# An antibody against an LTXXQ motif family protein, change by change

## The starting design

We began with an antibody Fv lying against a largely helical face of its target, an LTXXQ motif family protein from Flavobacteriaceae. The structures and the effects of every change were inferred by computation, not measured.

Here is the target: MKKLVPILLLLISLNLTAQHKNRDRVKALKVAFITEKLDLSEKEAQAFWPIYNAFESKRANIKYNELRGIKKEIDEKIETMTNAEASKLITRINNAENEMHELKMEFSKKILEILPPKKVILLKTAEDDFKRKMFEEFKKLKRERN

And here is the starting design: VH: QVQLQESGPGLVKPSETLSLTCTVSGFSLTGKSWHWVRQAPGKGLEWLGVIVVGYPPIYNTPFTSRLTISVDTSKNQFSLKLSSVTAADTAVYYCARVSKGYFDHWGQGTLVTVSS VL: EIVLTQSPDFQSVTPKEKVTITCRASQSISSDLHWYQQKPDQSPKLLIKHASTLQSGIPSRFSGSGSGTDFTLTINSLEAEDAATYYCQQSYNFPYTFGQGTKLEIK

Numbering runs sequentially along each chain, without an antibody scheme. Let's take our bearings from target E36, which made hydrogen bonds with heavy-chain S33, heavy-chain H35 and light-chain Y96, while its backbone paired with that of heavy-chain K100.

Nearby, heavy-chain V52, Y55, P56 and I58 and light-chain F94 covered a nonpolar patch formed by target A28, L29, V31 and A32. Heavy-chain K32 made a salt bridge to D39 in a target loop, and light-chain Y92 reached target K133 and E136.

## Around target E36 and the heavy-chain loops

The first mutant carried heavy-chain S33A, and its predicted complex was about as tight as that of the running best, our starting design. Serine had hydrogen-bonded to target E36 from CDR-H1, whereas alanine simply rested against it. That bond seemed dispensable, but the change was not kept.

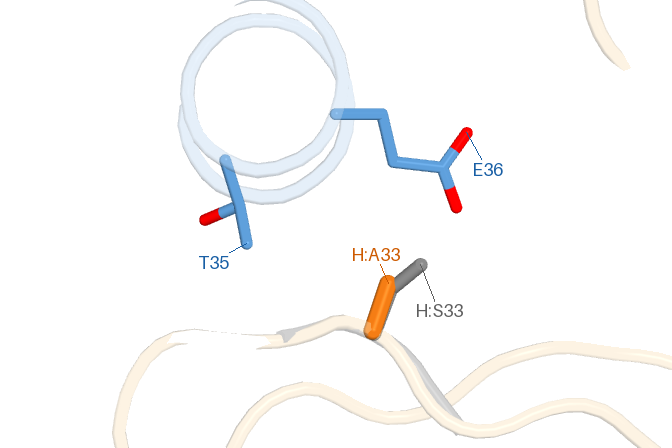
Heavy-chain S33A is shown beside target T35 and E36, with the old side chain gray, the new one orange and target residues blue. In every panel, a dashed line is a polar contact in that particular model; some don't hold up in repeat predictions, and the text doesn't count them.

For heavy-chain S33R, the prediction was that binding worsened greatly. You might expect arginine to pair with target E36, but the serine's hydrogen bond gave way to a complex that could not be modelled reliably. Probably the site was too cramped for so long a side chain.

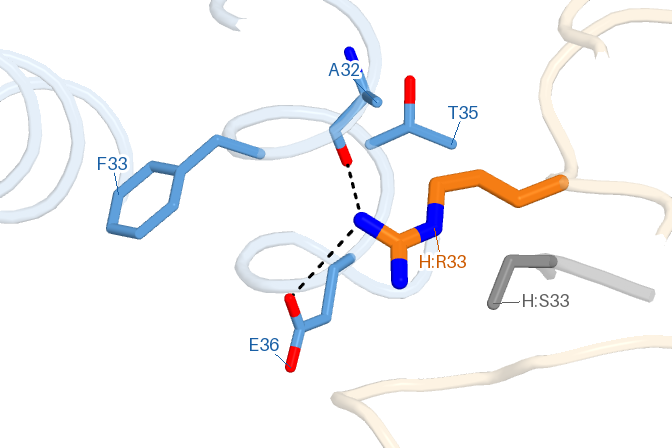
Heavy-chain S33R appears with target A32, F33, T35 and E36.

Binding was next evaluated for heavy-chain V52A, which was predicted to hurt it badly. This CDR-H2 valine had nestled against target V31, A32 and T35. The mutant's placement was uncertain, so we can only infer that alanine left too little nonpolar surface to cover them.

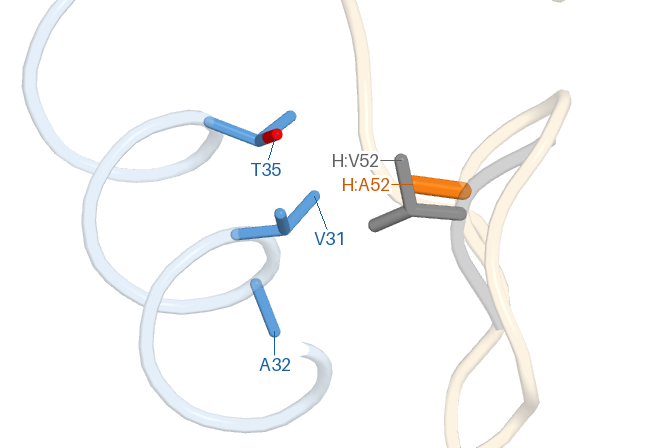
Here is heavy-chain V52A with target V31, A32 and T35.

Modelling heavy-chain S28K suggested essentially unchanged binding. The CDR-H1 serine had hydrogen-bonded to target E42, and lysine touched that glutamate without forming a salt bridge. Elsewhere, heavy-chain Y55 gained contact with target K27, and light-chain Q27 a hydrogen bond to target K140, with no evident net benefit. Serine stayed.

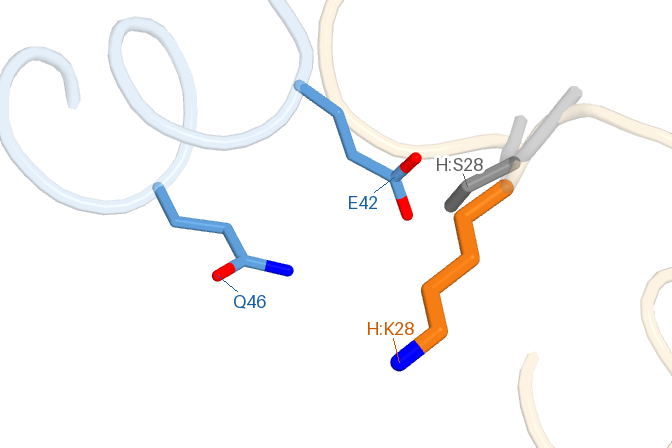
Target E42 and Q46 accompany heavy-chain S28K.

With heavy-chain V52M in place, the binder was predicted to fall far below the running best. No dependable arrangement replaced valine's fit against target V31, A32 and T35. Methionine is nonpolar but longer, so together with alanine it suggested that this site needed a particular size and shape.

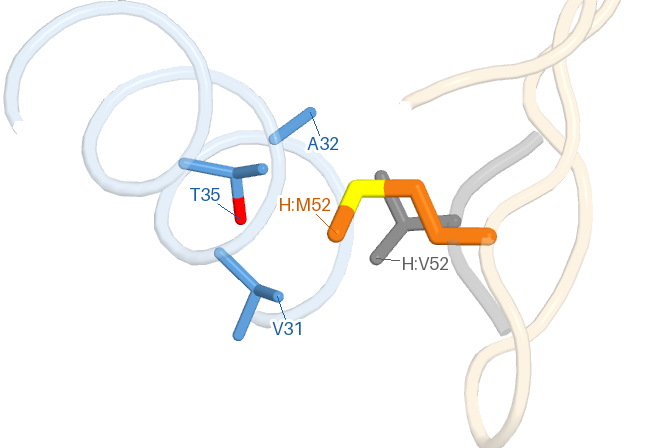
Heavy-chain V52M is drawn against target V31, A32 and T35.

## CDR-L3 and the target's helical face

Following light-chain Y92W, the binder was expected to hold the target about as strongly as before. Tryptophan lost tyrosine's hydrogen bond to target E136 but preserved the packing and backbone hydrogen bond with target K133. Either ring apparently served, and tyrosine remained.

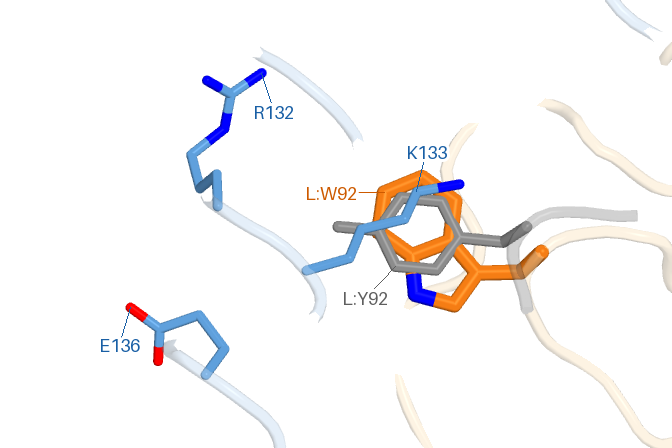
Light-chain Y92W is shown with target R132, K133 and E136.

The complex bearing heavy-chain S33Y was predicted to be far looser than that of the running best. Where serine had bonded to target E36, tyrosine gave no trustworthy structure. With alanine tolerated and both arginine and tyrosine heavily penalized, bulk was the likeliest problem.

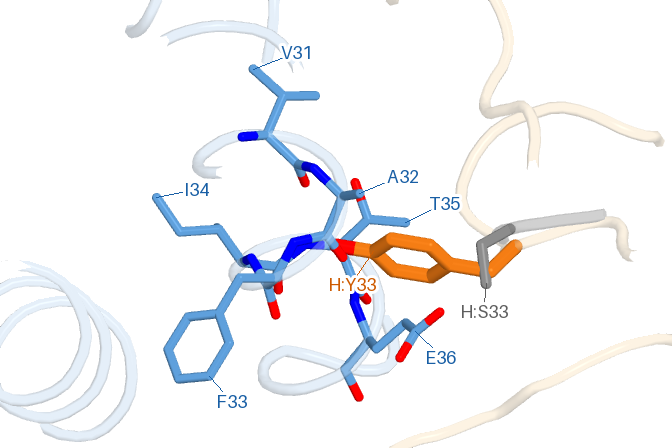
Heavy-chain S33Y is laid onto the earlier design's pose, beside target residues V31 through E36.

Next came light-chain F94R, and computed binding worsened. Phenylalanine had lain against target L29 and A32, while the arginine mutant could not be placed with confidence. Those target side chains offer nothing to satisfy a charge, which plausibly made arginine a poor substitute.

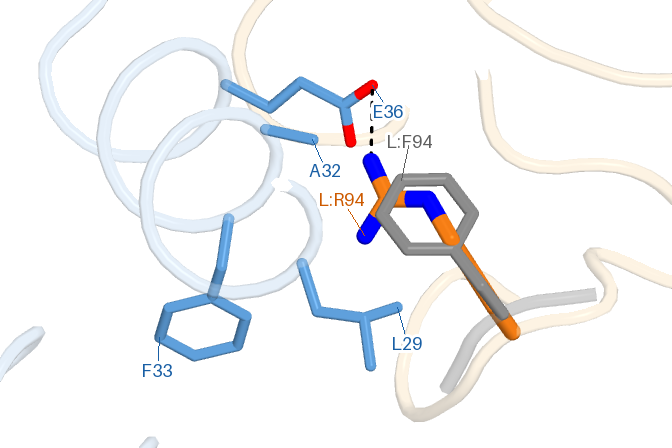
Light-chain F94R appears with target L29, A32, F33 and E36.

Binding was then evaluated for heavy-chain Y55F, which was predicted to help. The CDR-H2 tyrosine had touched target V31 and N53, hydrogen-bonding to the latter. Phenylalanine gave up that bond, kept target V31 and met target W49. A ring without a hydroxyl may have suited those nonpolar neighbours better, since a polar group pays a price for leaving water. This mutant replaced the starting design as the running best.

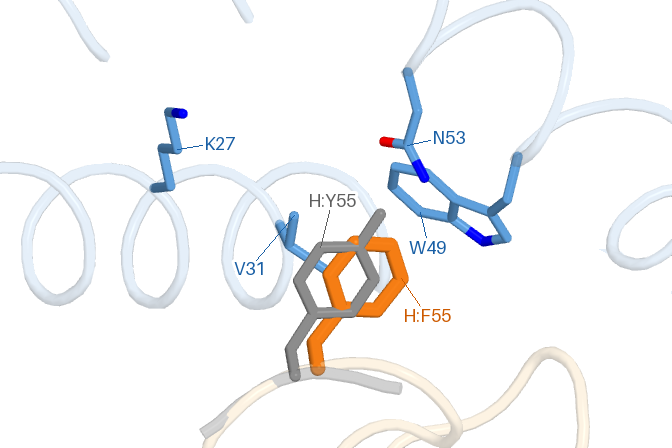
Heavy-chain Y55F is seen with target K27, V31, W49 and N53.

On that background, modelling light-chain Y96W suggested poorer binding. Both rings pressed against target E36, but with tryptophan the glutamate lost its hydrogen bond to heavy-chain H35 and its contact with heavy-chain V98. The larger ring probably disturbed the surrounding network, and it was dropped.

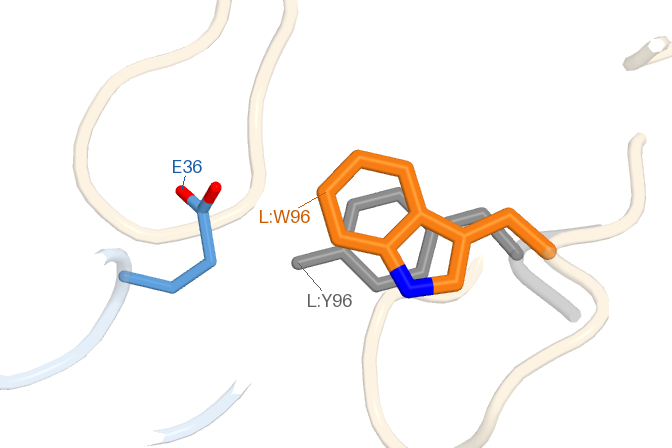
Here is light-chain Y96W beside target E36.

## Around target K133 and D39

With light-chain Y92N in place, the binder underperformed the running best in the prediction. Tyrosine had lain along target K133 and made a backbone hydrogen bond to it; asparagine only grazed target F33 and K133. Lysine has a long hydrocarbon stem, and asparagine was perhaps too short to cover it.

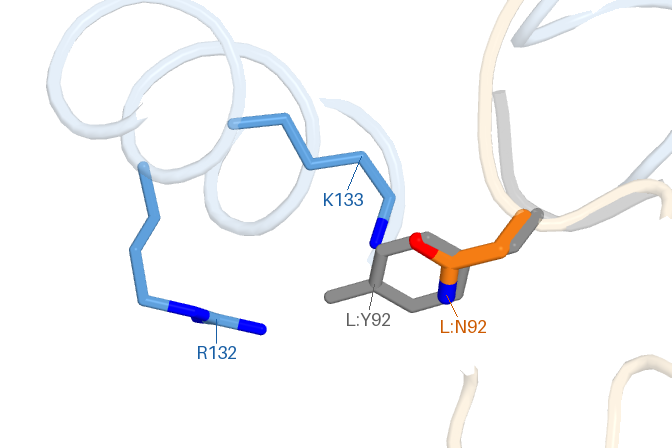
Light-chain Y92N is drawn with target R132 and K133.

Following heavy-chain S99L, the binder was predicted to bind more strongly. In CDR-H3, serine's hydrogen bond to target D39 was exchanged for leucine's packing against the same residue. Leucine may have buried more surface, though it is no obvious partner for aspartate and the contacts did not fully explain the gain. The change joined heavy-chain Y55F in the running best.

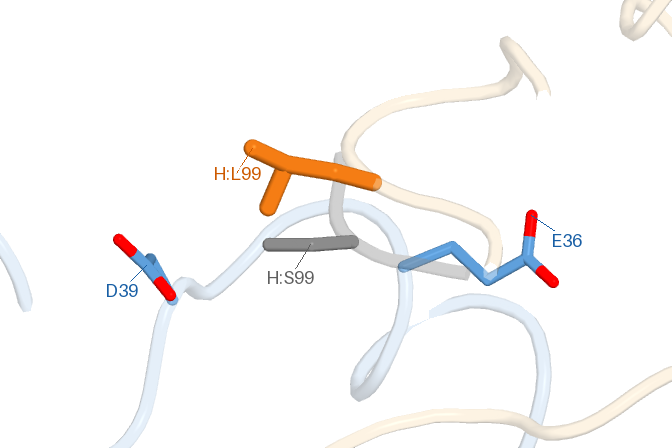
Target E36 and D39 are shown with heavy-chain S99L.

The modelled complex bearing light-chain Y92R was likely no tighter or looser than the running best. By now tyrosine hydrogen-bonded to target R132 and E136. Arginine lost those bonds and brought positive charge near target K133, which lost a salt bridge it had acquired with light-chain D32. Yet arginine retained the packing and backbone bond to that lysine, as tryptophan had and asparagine had not, suggesting that these mattered most. Tyrosine stayed.

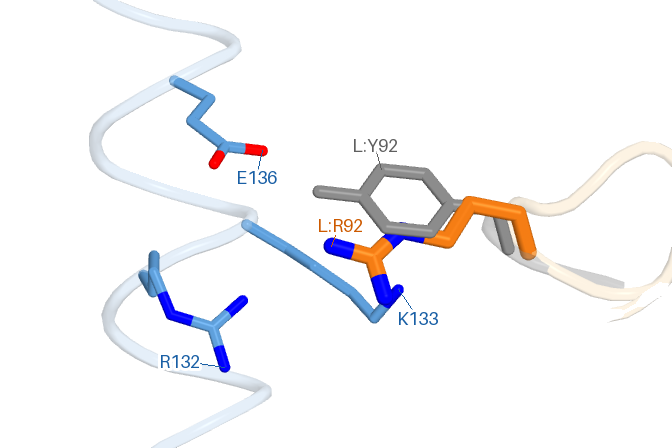
Light-chain Y92R appears beside target R132, K133 and E136.

For the neighbouring change, light-chain N93L, predicted binding improved. Asparagine had hydrogen-bonded to target E137, whereas leucine leaned on both target K133 and E137, presumably using the carbon stems beneath their charged tips. Heavy-chain V52 also regained contact with target A32. This change was carried into the running best.

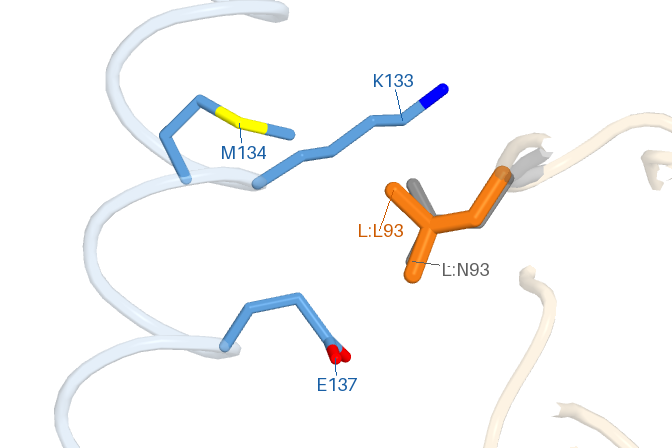
Light-chain N93L is shown with target K133, M134 and E137.

Binding was evaluated for heavy-chain L99V, which was predicted neither to help nor to hurt appreciably. Valine sat against target D39 as leucine had, so a smaller aliphatic side chain seemed sufficient. The running best kept leucine.

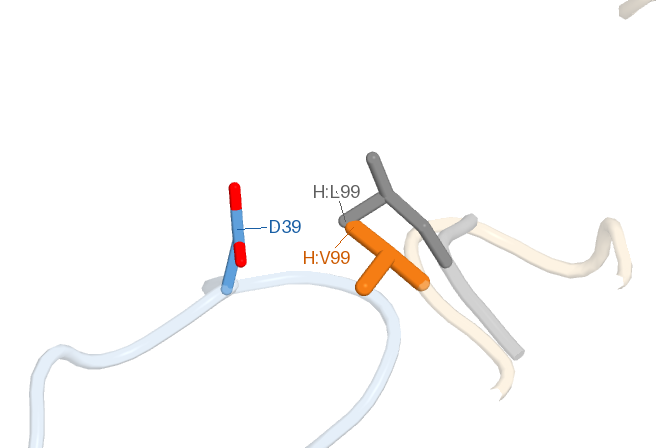
Here is heavy-chain L99V next to target D39.

## CDR-H1 and the target's loop

Modelling heavy-chain K32L pointed to weaker binding. Lysine had made a salt bridge with target D39 and a hydrogen bond to the backbone of target L40. Leucine, capable of neither, met target T35 and A45, and the antibody sat differently. The lysine's polar contacts probably helped set the orientation, and it was retained.

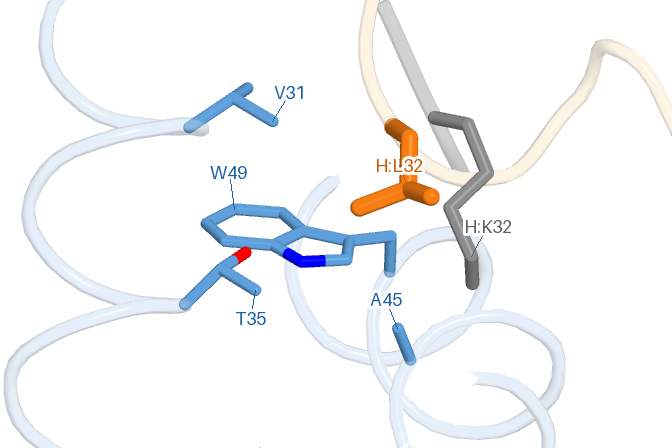
Heavy-chain K32L is shown with target V31, T35, A45 and W49, the old binder laid onto the new pose.

With heavy-chain G31K in place, the binder was predicted to trail the running best by a wide margin. Glycine had only brushed target T35, L40, S41 and A45. Lysine pressed against target S41 and E42, while heavy-chain T30 lost its contact with that glutamate. Glycine's small size or backbone flexibility may have let the two loops fit together. The change was discarded.

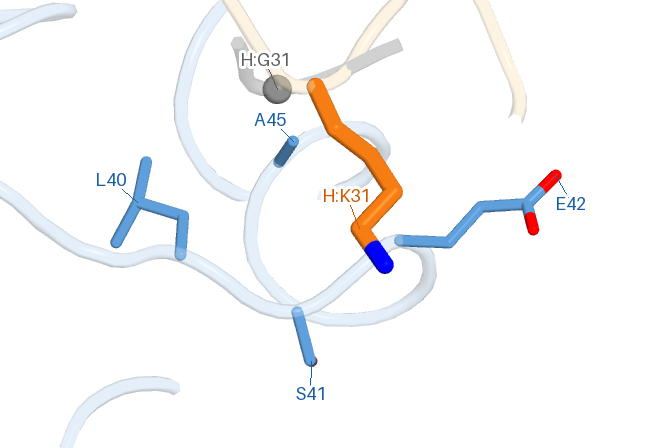
Heavy-chain G31K appears with target L40, S41, E42 and A45.

## The whole interface

The best design overall combined heavy-chain Y55F, heavy-chain S99L and light-chain N93L, and its predicted binding was far better than that of the starting design.

Here is its sequence: VH: QVQLQESGPGLVKPSETLSLTCTVSGFSLTGKSWHWVRQAPGKGLEWLGVIVVGFPPIYNTPFTSRLTISVDTSKNQFSLKLSSVTAADTAVYYCARVLKGYFDHWGQGTLVTVSS VL: EIVLTQSPDFQSVTPKEKVTITCRASQSISSDLHWYQQKPDQSPKLLIKHASTLQSGIPSRFSGSGSGTDFTLTINSLEAEDAATYYCQQSYLFPYTFGQGTKLEIK

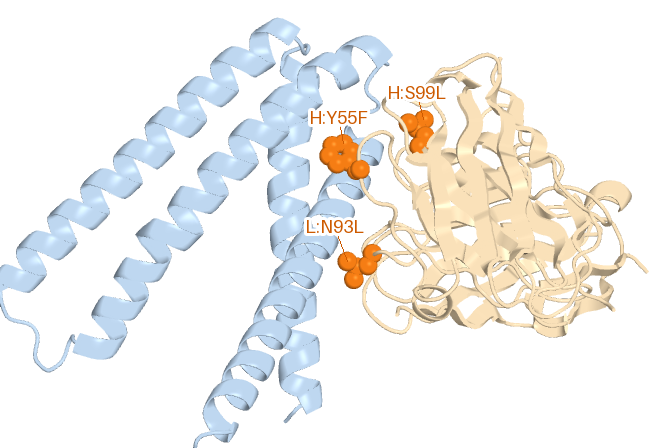
The whole final complex is shown with the target pale blue, the binder pale orange and the side chains that differ from the start as orange spheres.

So what did this target want from a binder? The predictions favored a closely fitted centre around target E36, with a small residue at heavy-chain 33 and tyrosine over tryptophan at light-chain 96, leaving heavy-chain H35 and V98 in contact. On the nonpolar patch they favored valine at heavy-chain 52 and phenylalanine at light-chain 94. By the target's loop they preferred glycine at heavy-chain 31 and lysine at heavy-chain 32. Light-chain 92 accepted tyrosine, tryptophan or arginine, each large enough to lie along target K133.

Each predicted gain traded a hydrogen bond for nonpolar packing: phenylalanine at heavy-chain 55, leucine at light-chain 93, and leucine at heavy-chain 99, where valine did about as well. That trade had limits, because the predictions argued against giving up the salt bridge to target D39. They also argued against crowding target E36, resizing heavy-chain V52, putting a charge on target L29 and A32, or adding a long basic side chain merely because a target glutamate lay nearby.